Minibinder variants against a DUF5618 domain-containing protein

A tyrosine was the lone aromatic residue in the site examined on the DUF5618 domain-containing protein from Candidatus Nephrothrix sp. EaCA. The site also included charged residues on helices and several aliphatic side chains on loops. All structures and outcomes described here were computed, and none was tested in the laboratory.

Target sequence: MDIKTITDNYLEAVRYMENAKDMLKNKARKVNGVYQDKKYVRMACAIAYLAALLATETYLACKGKPIPNRKDRRNNIDDYKRELAKADRKMLSHLHGVWNYLHCDGYYRGLAVAKGIQTGMECAECLINAIRPAGEEALVTKI

Starting minibinder, 88 residues: NAEEKAFKGVAQILEKAIQKVDAAGGSADDEDGGFSDKEIKKFASQVKKYLKKADKDTKEKLKDRIRKYAKYMPKRLRKLLLKVVKLN

In silico complex, binder last:
């Protein structure tokens, strides 16, 4: 995977995360550690989950362990977990957090505990930061 | 359906417990976090009722959720919830 593709995927994942955070901050209405507007919780968690999957796919491709194309079925979260387990168990732990807090609880079940969602968001950020190009970070930081 | 109803009910119990801790200025590091013994037993009993009614697959998913969110609760409530999960 070339550096332009890695950089594009990184910037896309960052923008998705910024949108998810903005939605939680400005629309989900947190009261005593629980978001009240479940619609925006679900939307933010879905967007952050997709960003984390893009980052995971990109990370694995960079490690020479791309997620296999399955002719008879679509890839699912277990394919991501299996390949990460081979490549980096620390990143696998972050993917577990993303799956459990953002996809299962936030998006699917609407469980809006802010600390849980923040844990999932932090896991997603760890995955996204793993594909950050060194030169891109220096450029973004100085601006 | 029955699975969605159980998940919604448990989610509401977990959210209410966390809101009570936060409103009292407490944290997961507190022993009781502003909860009385009666309140701790009530929250745990409500969770236990959902676990007892749930089928095998739903029960295991509910247990996973309770374990996950118990870490945000005061130590006494956390310990009792984890015991309820272990015994049911």
């Amino acid at each position: 995977m070339d550096i332009k593709t890695i950089t594009d995927n990184y910037l896309e994942a960052v923008r998705y995360m910024e949108n998810a955070k903005d939605m939680l901050k400005n629309k989900a209405r947190k009261v005593n550690g629980v978001y009240q507007d479940k619609k925006y919780v679900r939307m933010a968690c879905a967007i952050a989950y997709l960003a984390a999957l893009l980052a995971t796919e990109t990370y694995l491709a960079c490690k020479g362990k791309p997620i296999p194309n399955r002719k008879d079925r679509r890839n699912n979260i277990d394919d991501y977990k299996r390949e990460l387990a081979k490549a980096d168990r620390k990143m696998l732990s972050h993917l577990h957090g993303v799956w459990n807090y953002l996809h299962c609880d936030g998006y699917y079940r609407g469980l809006a505990v802010a600390k849980g969602i923040q844990t999932g968001m932090e896991c997603a950020e760890c995955l996204i930061n793993a594909i950050r190009p060194a030169g891109e970070e220096a450029l973004v930081t100085k601006i | 359906n029955a699975e969605e109803k159980a998940f919604k009910g448990v989610a509401q119990i977990l959210e209410k417990a966390i809101q009570k801790v936060d409103a009292a200025g407490g944290s997961a590091d507190d022993e009781d976090g502003g909860f009385s013994d009666k309140e701790i037993k009530k929250f745990a009993s409500q969770v236990k009722k959902y676990l007892k009614k749930a089928d095998k697959d739903t029960k295991e998913k509910l247990k996973d959720r309770i374990r996950k969110y118990a870490k945000y609760m005061p130590k006494r409530l956390r310990k009792l919830l984890l015991k309820v999960v272990k015994l049911n």

The binder met the target through helices 1 and 3. Helix 1 ran from target Arg109, past Leu111 and Val113, to the loop carrying Val31, Asn32 and Val34, while helix 3 lay against the surface around target Tyr101 and Asp105. Each round made one replacement in the binder and compared the variant with the baseline, the best design up to that point.

Round 1. Phe7Arg, in helix 1, was predicted to destabilize the complex. The phenylalanine ring had rested against target Arg109, whereas the variant could not be placed on the target with confidence. Aromatic rings pair well with arginine, so the replacement probably exchanged a favorable contact for repulsion between positive charges.

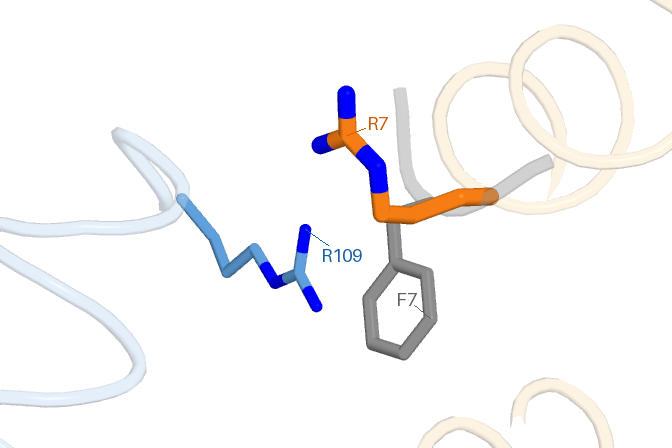
Phe7Arg is shown near target Arg109, with the variant laid onto the baseline pose, the old side chain in gray, the new one in orange and the target residue in blue. Dashes in these pictures mark polar contacts in a single prediction; the description keeps to bonds found in a majority of the models.

Round 2. Glu3Asp, near the start of helix 1, was predicted to be damaging. The glutamate had formed a salt bridge with target Arg109, and no reliable pose emerged with aspartate. Aspartate keeps the charge but is a methylene group shorter, so it may have lacked the reach needed in this design.

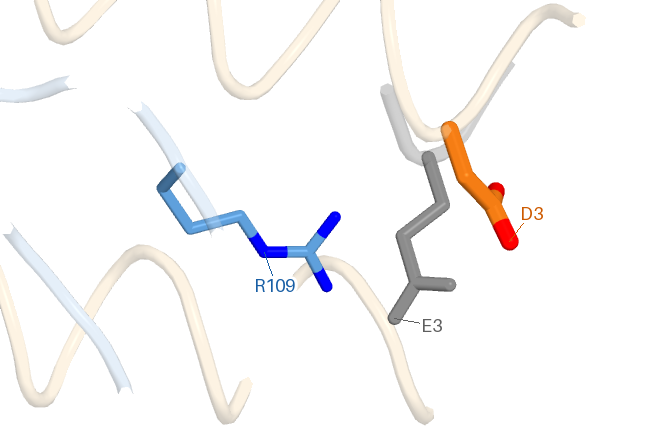
Glu3Asp is shown beside target Arg109.

Round 3. The helix 1 replacement Ala23Leu was predicted to destabilize the complex. Alanine had only grazed target Asn32, and the position of the leucine variant was uncertain. A bulky nonpolar group may have been hard to accommodate beside this polar loop residue, although so faint a contact offered little explanation.

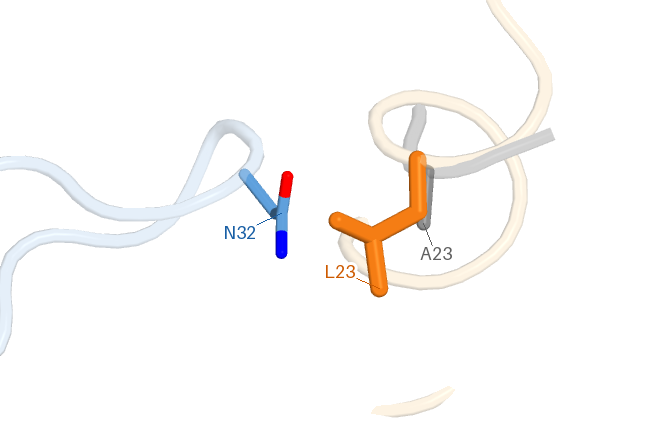
Ala23Leu is overlaid on the baseline pose next to target Asn32.

Round 4. Glu15Val, in helix 1, was predicted to be damaging. The glutamate had lain against target Val34 and Leu111, formed a salt bridge with Lys38 and hydrogen-bonded to the backbone of Ala112. The variant had no dependable pose. Valine can offer nonpolar surface but neither polar interaction, which suggested that the carboxylate mattered here.

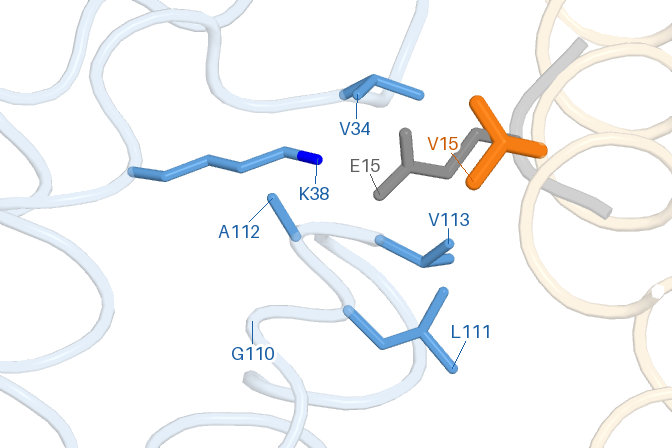
Glu15Val is shown among target Val34, Lys38 and the loop from Gly110 to Val113.

Round 5. With Glu3Trp in helix 1, the complex was predicted to be destabilized. The replacement removed the charge that had paired with target Arg109, and the binding geometry became uncertain. Tryptophan can stack on arginine, but this result and that for aspartate suggested that the baseline relied on an acid of sufficient length.

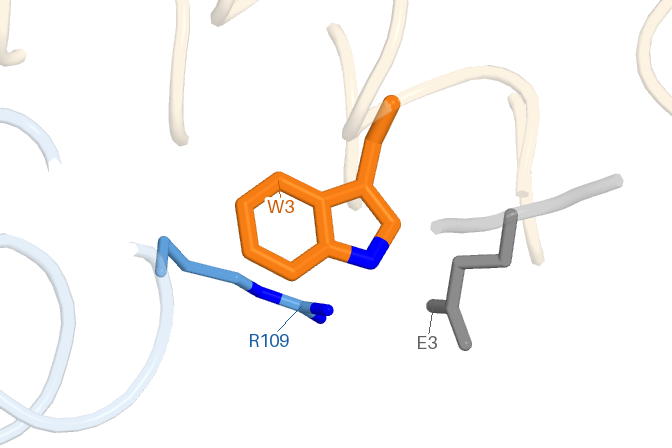
Glu3Trp is superimposed on the baseline pose near target Arg109.

Round 6. Glu4Gln, early in helix 1, was predicted to be damaging. The glutamate had made only marginal contact with target Arg109, yet the variant lacked a well-defined pose. Because glutamine is similar in size but neutral, a loss of longer-range attraction to the arginine was one possible cause.

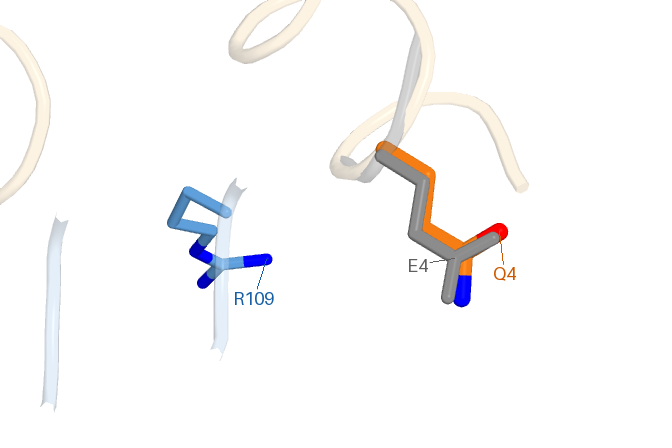
Glu4Gln is laid onto the baseline pose beside target Arg109.

Round 7. At the same position, Glu4Tyr was predicted to destabilize the complex. The glutamate had sat at the fringe of target Arg109, and no contacts could be reliably assigned to the tyrosine. An amide and an aromatic ring had now both fared worse, which pointed tentatively to their shared lack of negative charge.

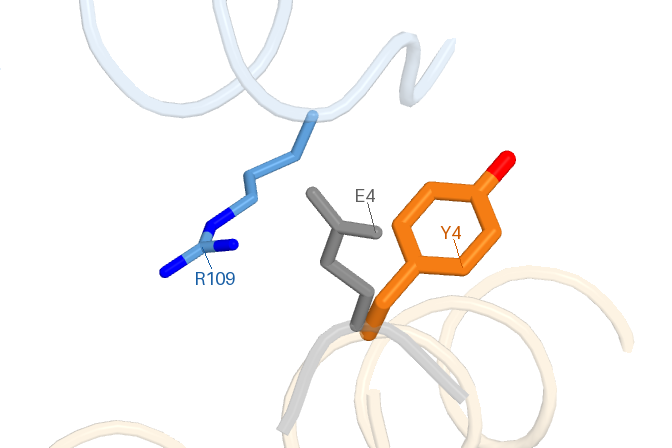
Glu4Tyr and target Arg109 are shown with the variant placed on the baseline pose.

Round 8. Ile18Arg, in helix 1, was predicted to be damaging. Isoleucine had made a hydrophobic contact with target Val113, while the arginine variant found no convincing placement. A long, charged side chain was probably a poor match for the valine, which offers nothing to compensate for stripping water from a guanidinium group.

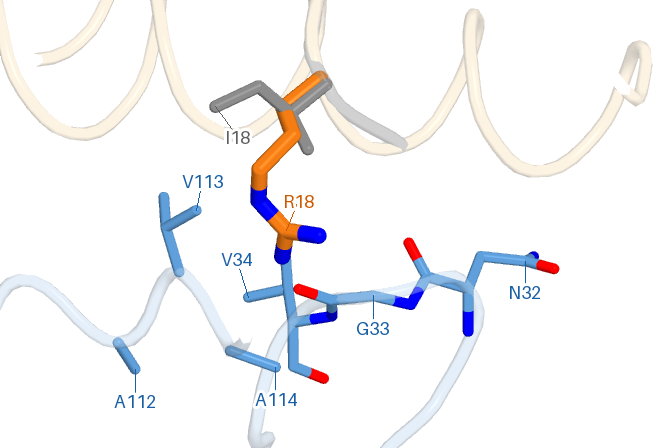
Ile18Arg is overlaid on the baseline pose with target Asn32 to Val34 and Ala112 to Ala114.

Round 9. Asp22Asn, late in helix 1, was predicted to destabilize the complex. The aspartate had sat against target Asn32, and the variant could not be positioned reliably. Asparagine preserves the shape almost exactly, so the charge may have contributed, but the contact itself did not show how.

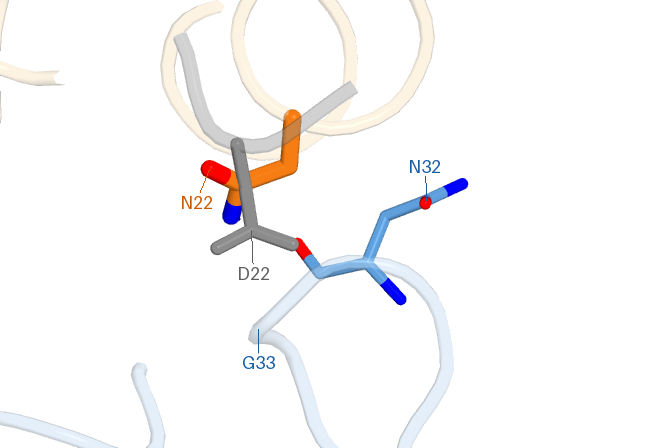
Asp22Asn is shown with target Asn32 and Gly33.

Round 10. A damaging effect was predicted for Asp22Ser, at the same helix 1 position. The contact between aspartate and target Asn32 gave way to an uncertain arrangement of the two chains. Serine is polar but shorter and uncharged, and the missing charge was the feature it shared with asparagine.

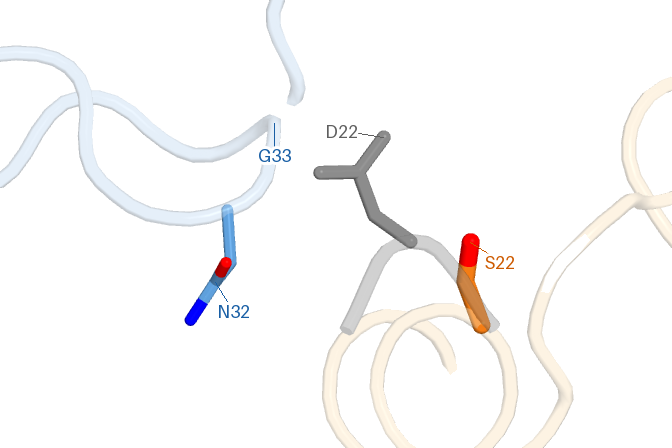
Asp22Ser is superimposed on the baseline pose near target Asn32 and Gly33.

Round 11. Asp22Tyr was predicted to destabilize the complex. It put a large ring where aspartate had met target Asn32, and no trustworthy pose resulted. Neutral side chains of similar, smaller and larger size had all fared worse, so a preference for the carboxylate fitted better than a simple size limit.

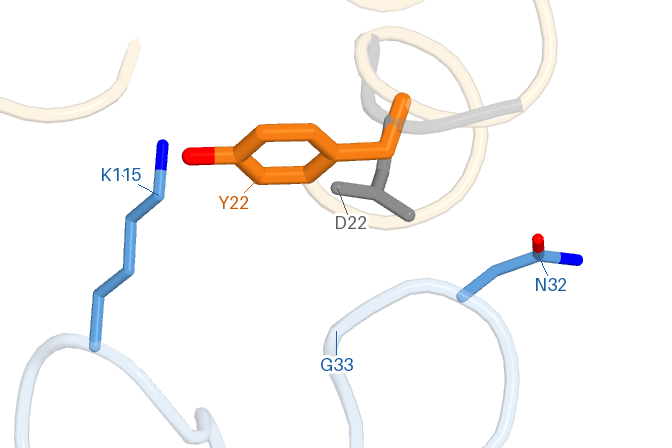
Asp22Tyr is laid onto the baseline pose with target Asn32, Gly33 and Lys115.

Round 12. In helix 3, Lys68Met was predicted to be damaging. The lysine had hydrogen-bonded to the backbone of target Asn100, leaned on Tyr101 and formed a salt bridge with Asp105. The variant's placement was unresolved. Methionine retains most of the bulk of lysine without its amino group, and a long nonpolar chain may have suited these partly polar surroundings poorly.

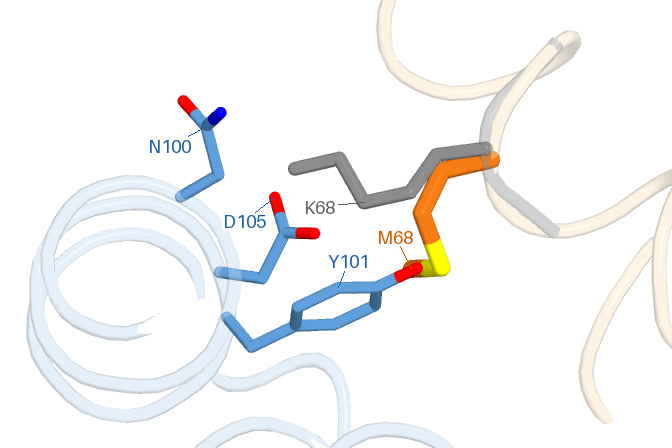
Lys68Met is overlaid on the baseline pose beside target Asn100, Tyr101 and Asp105.

Round 13. Gln19Met, in helix 1, was predicted to destabilize the complex. The glutamine had hydrogen-bonded to the backbone of target Val31 while lying along Asn32 and Val34. No dependable contacts were obtained for methionine, which has comparable length but lacks the amide that probably secured this loop.

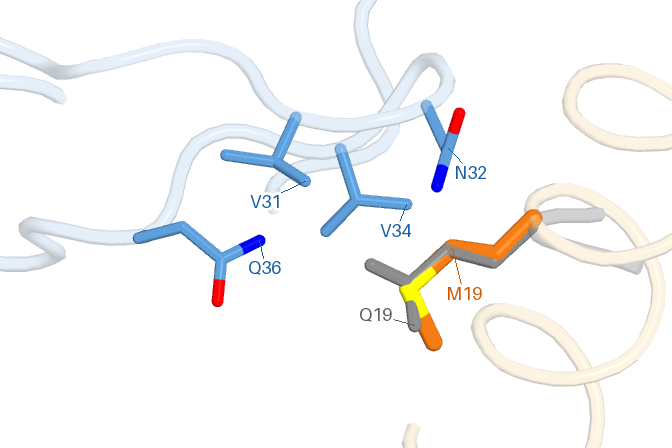
Gln19Met is placed on the baseline pose among target Val31, Asn32, Val34 and Gln36.

Round 14. Gln19Leu was predicted to be damaging. Leucine could in principle have suited target Val34, but its side chain cannot reproduce the hydrogen bond to the Val31 backbone, and the variant had no clear pose. Together with the methionine result, this suggested that nonpolar contact alone was insufficient at this helix 1 position.

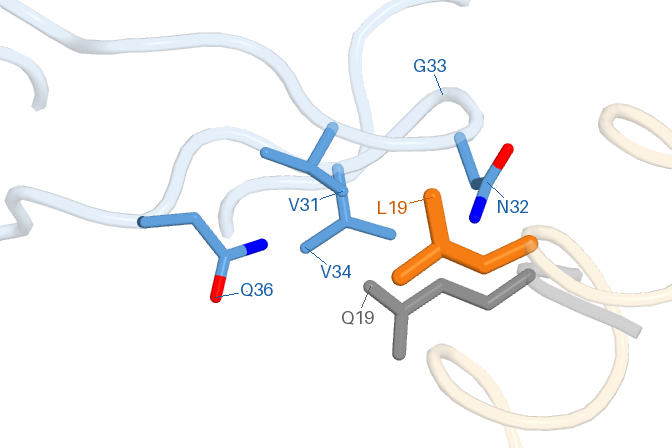
Gln19Leu is superimposed on the baseline pose with target Val31 to Val34 and Gln36.

Round 15. The charge reversal Glu15Lys, in helix 1, was predicted to destabilize the complex. It removed the carboxylate that had engaged target Lys38 and the Ala112 backbone, and left the binder without a reliable placement. Repulsion from Lys38 was plausible, but since neutral valine had also been damaging, loss of the acid was the simpler explanation. The starting design remained the baseline.

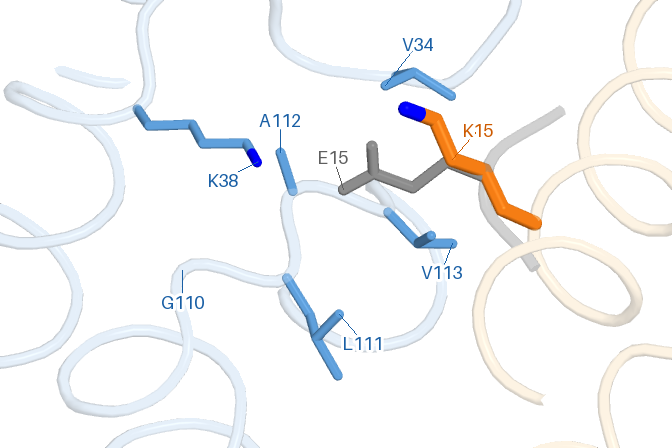
Glu15Lys is shown with target Val34, Lys38 and the loop from Gly110 to Val113.

Round 16. Ala11Asp, in helix 1, was predicted to stabilize the complex by a large margin. Alanine had scarcely reached target Leu111, whereas aspartate packed against it. Elsewhere, binder Tyr72 lost its hydrogen bond to the backbone of target Lys115. The added packing alone did not readily explain so large a gain. Aspartate also brought negative charge to a surface bearing target Lys38 and Arg109, which may have helped, although it formed no salt bridge in this model. The variant became the baseline.

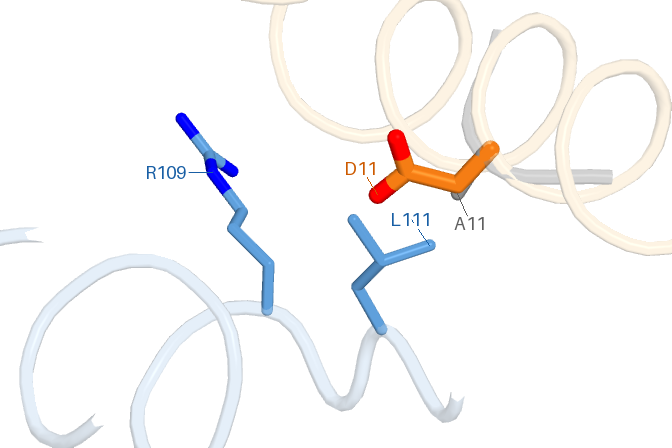
Ala11Asp is shown beside target Arg109 and Leu111.

Round 17. Phe35Leu, in a binder loop, was predicted to be advantageous. Neither side chain made persistent contact with the target, but the interface changed elsewhere. Binder Asp11 exchanged its packing against target Leu111 for a salt bridge with Lys38. Binder Arg65 gained a hydrogen bond to the backbone of target Arg109, while also approaching the like-charged Lys38. Binder Glu3 and Phe7 both lost their contacts with target Arg109. The benefit was therefore probably indirect, perhaps because the smaller side chain altered how the binder's helices settled. Phe35Leu was carried forward with Ala11Asp.

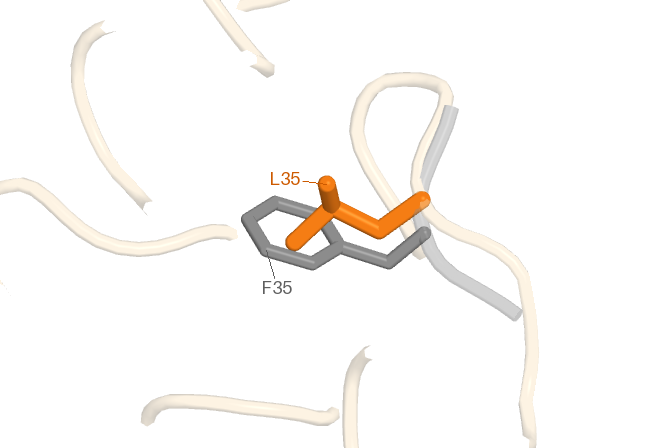
Phe35Leu is shown with no target residue close enough to be drawn.

Round 18. Lys68Ala, in helix 3, was predicted to stabilize the complex. In this baseline the lysine had lain against target Asp105 and formed a salt bridge with it, whereas alanine rested on target Arg109. Binder Asp64 gained a salt bridge with that arginine, binder Arg65 packed against target Leu111, and binder Tyr72 gained contact with target Tyr101 while losing it with Lys115. A small side chain may have let helix 3 settle in a way that lysine and methionine did not allow. Methionine had been tried only in the starting design, however, so size could not be separated from context. The replacement was retained.

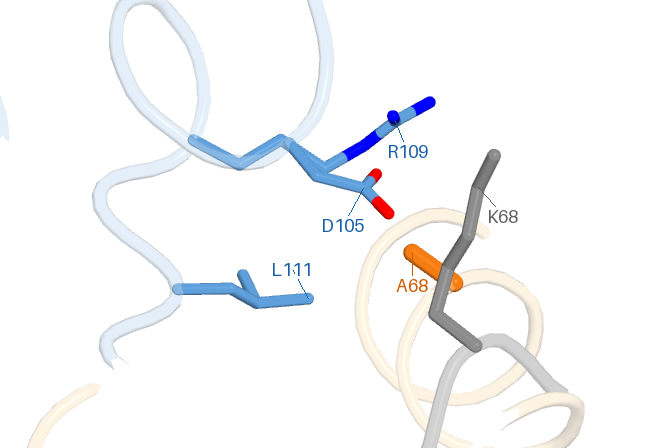
Lys68Ala is shown with target Asp105, Arg109 and Leu111.

The best design overall combined Ala11Asp, Phe35Leu and Lys68Ala. It was predicted to form a far more stable complex than the starting design, and its interface was modelled with confidence.

Final sequence: NAEEKAFKGVDQILEKAIQKVDAAGGSADDEDGGLSDKEIKKFASQVKKYLKKADKDTKEKLKDRIRAYAKYMPKRLRKLLLKVVKLN

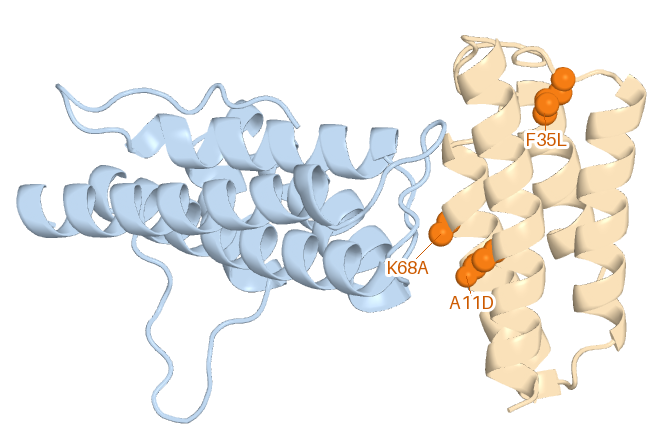
The whole final complex is shown with the target in pale blue, the binder in pale orange and the side chains that differ from the start as orange spheres.

On helix 1, the predictions favored acids at binder positions 11 and 15, both paired with target Lys38 in the final model. They also favored a hydrophobic Ile18 against target Val34 and Val113, the amide of binder Gln19 for the target Val31 backbone, and binder Asp22 beside target Asn32 and Gly33. On helix 3, they favored a small residue at position 68 next to target Arg109, with binder Asp64 supplying the opposite charge. Binder Arg65, Tyr69, Lys71 and Tyr72 covered the surface around target Tyr101, Asp105, Leu111 and Val113 with packing and polar contacts, although these positions and Asp64 were never varied. Away from the interface, leucine was preferred to phenylalanine at binder position 35.

The predictions argued against removing the binder's acid at position 15 or 22, placing arginine at 18, substituting a nonpolar chain for the amide at 19, or using leucine at 23 or methionine at 68. These results all came from the starting design, and the variants lacked reliable poses, so their structural causes remained inferences. Binder Glu3, Glu4 and Phe7 were also best left unchanged in that design, but none was part of the final interface. Overall, the predictions favored a binder that met target Lys38 and Arg109 with carboxylates, covered the aliphatic loop residues with hydrophobic side chains and offered a hydrogen bond to the loop backbone.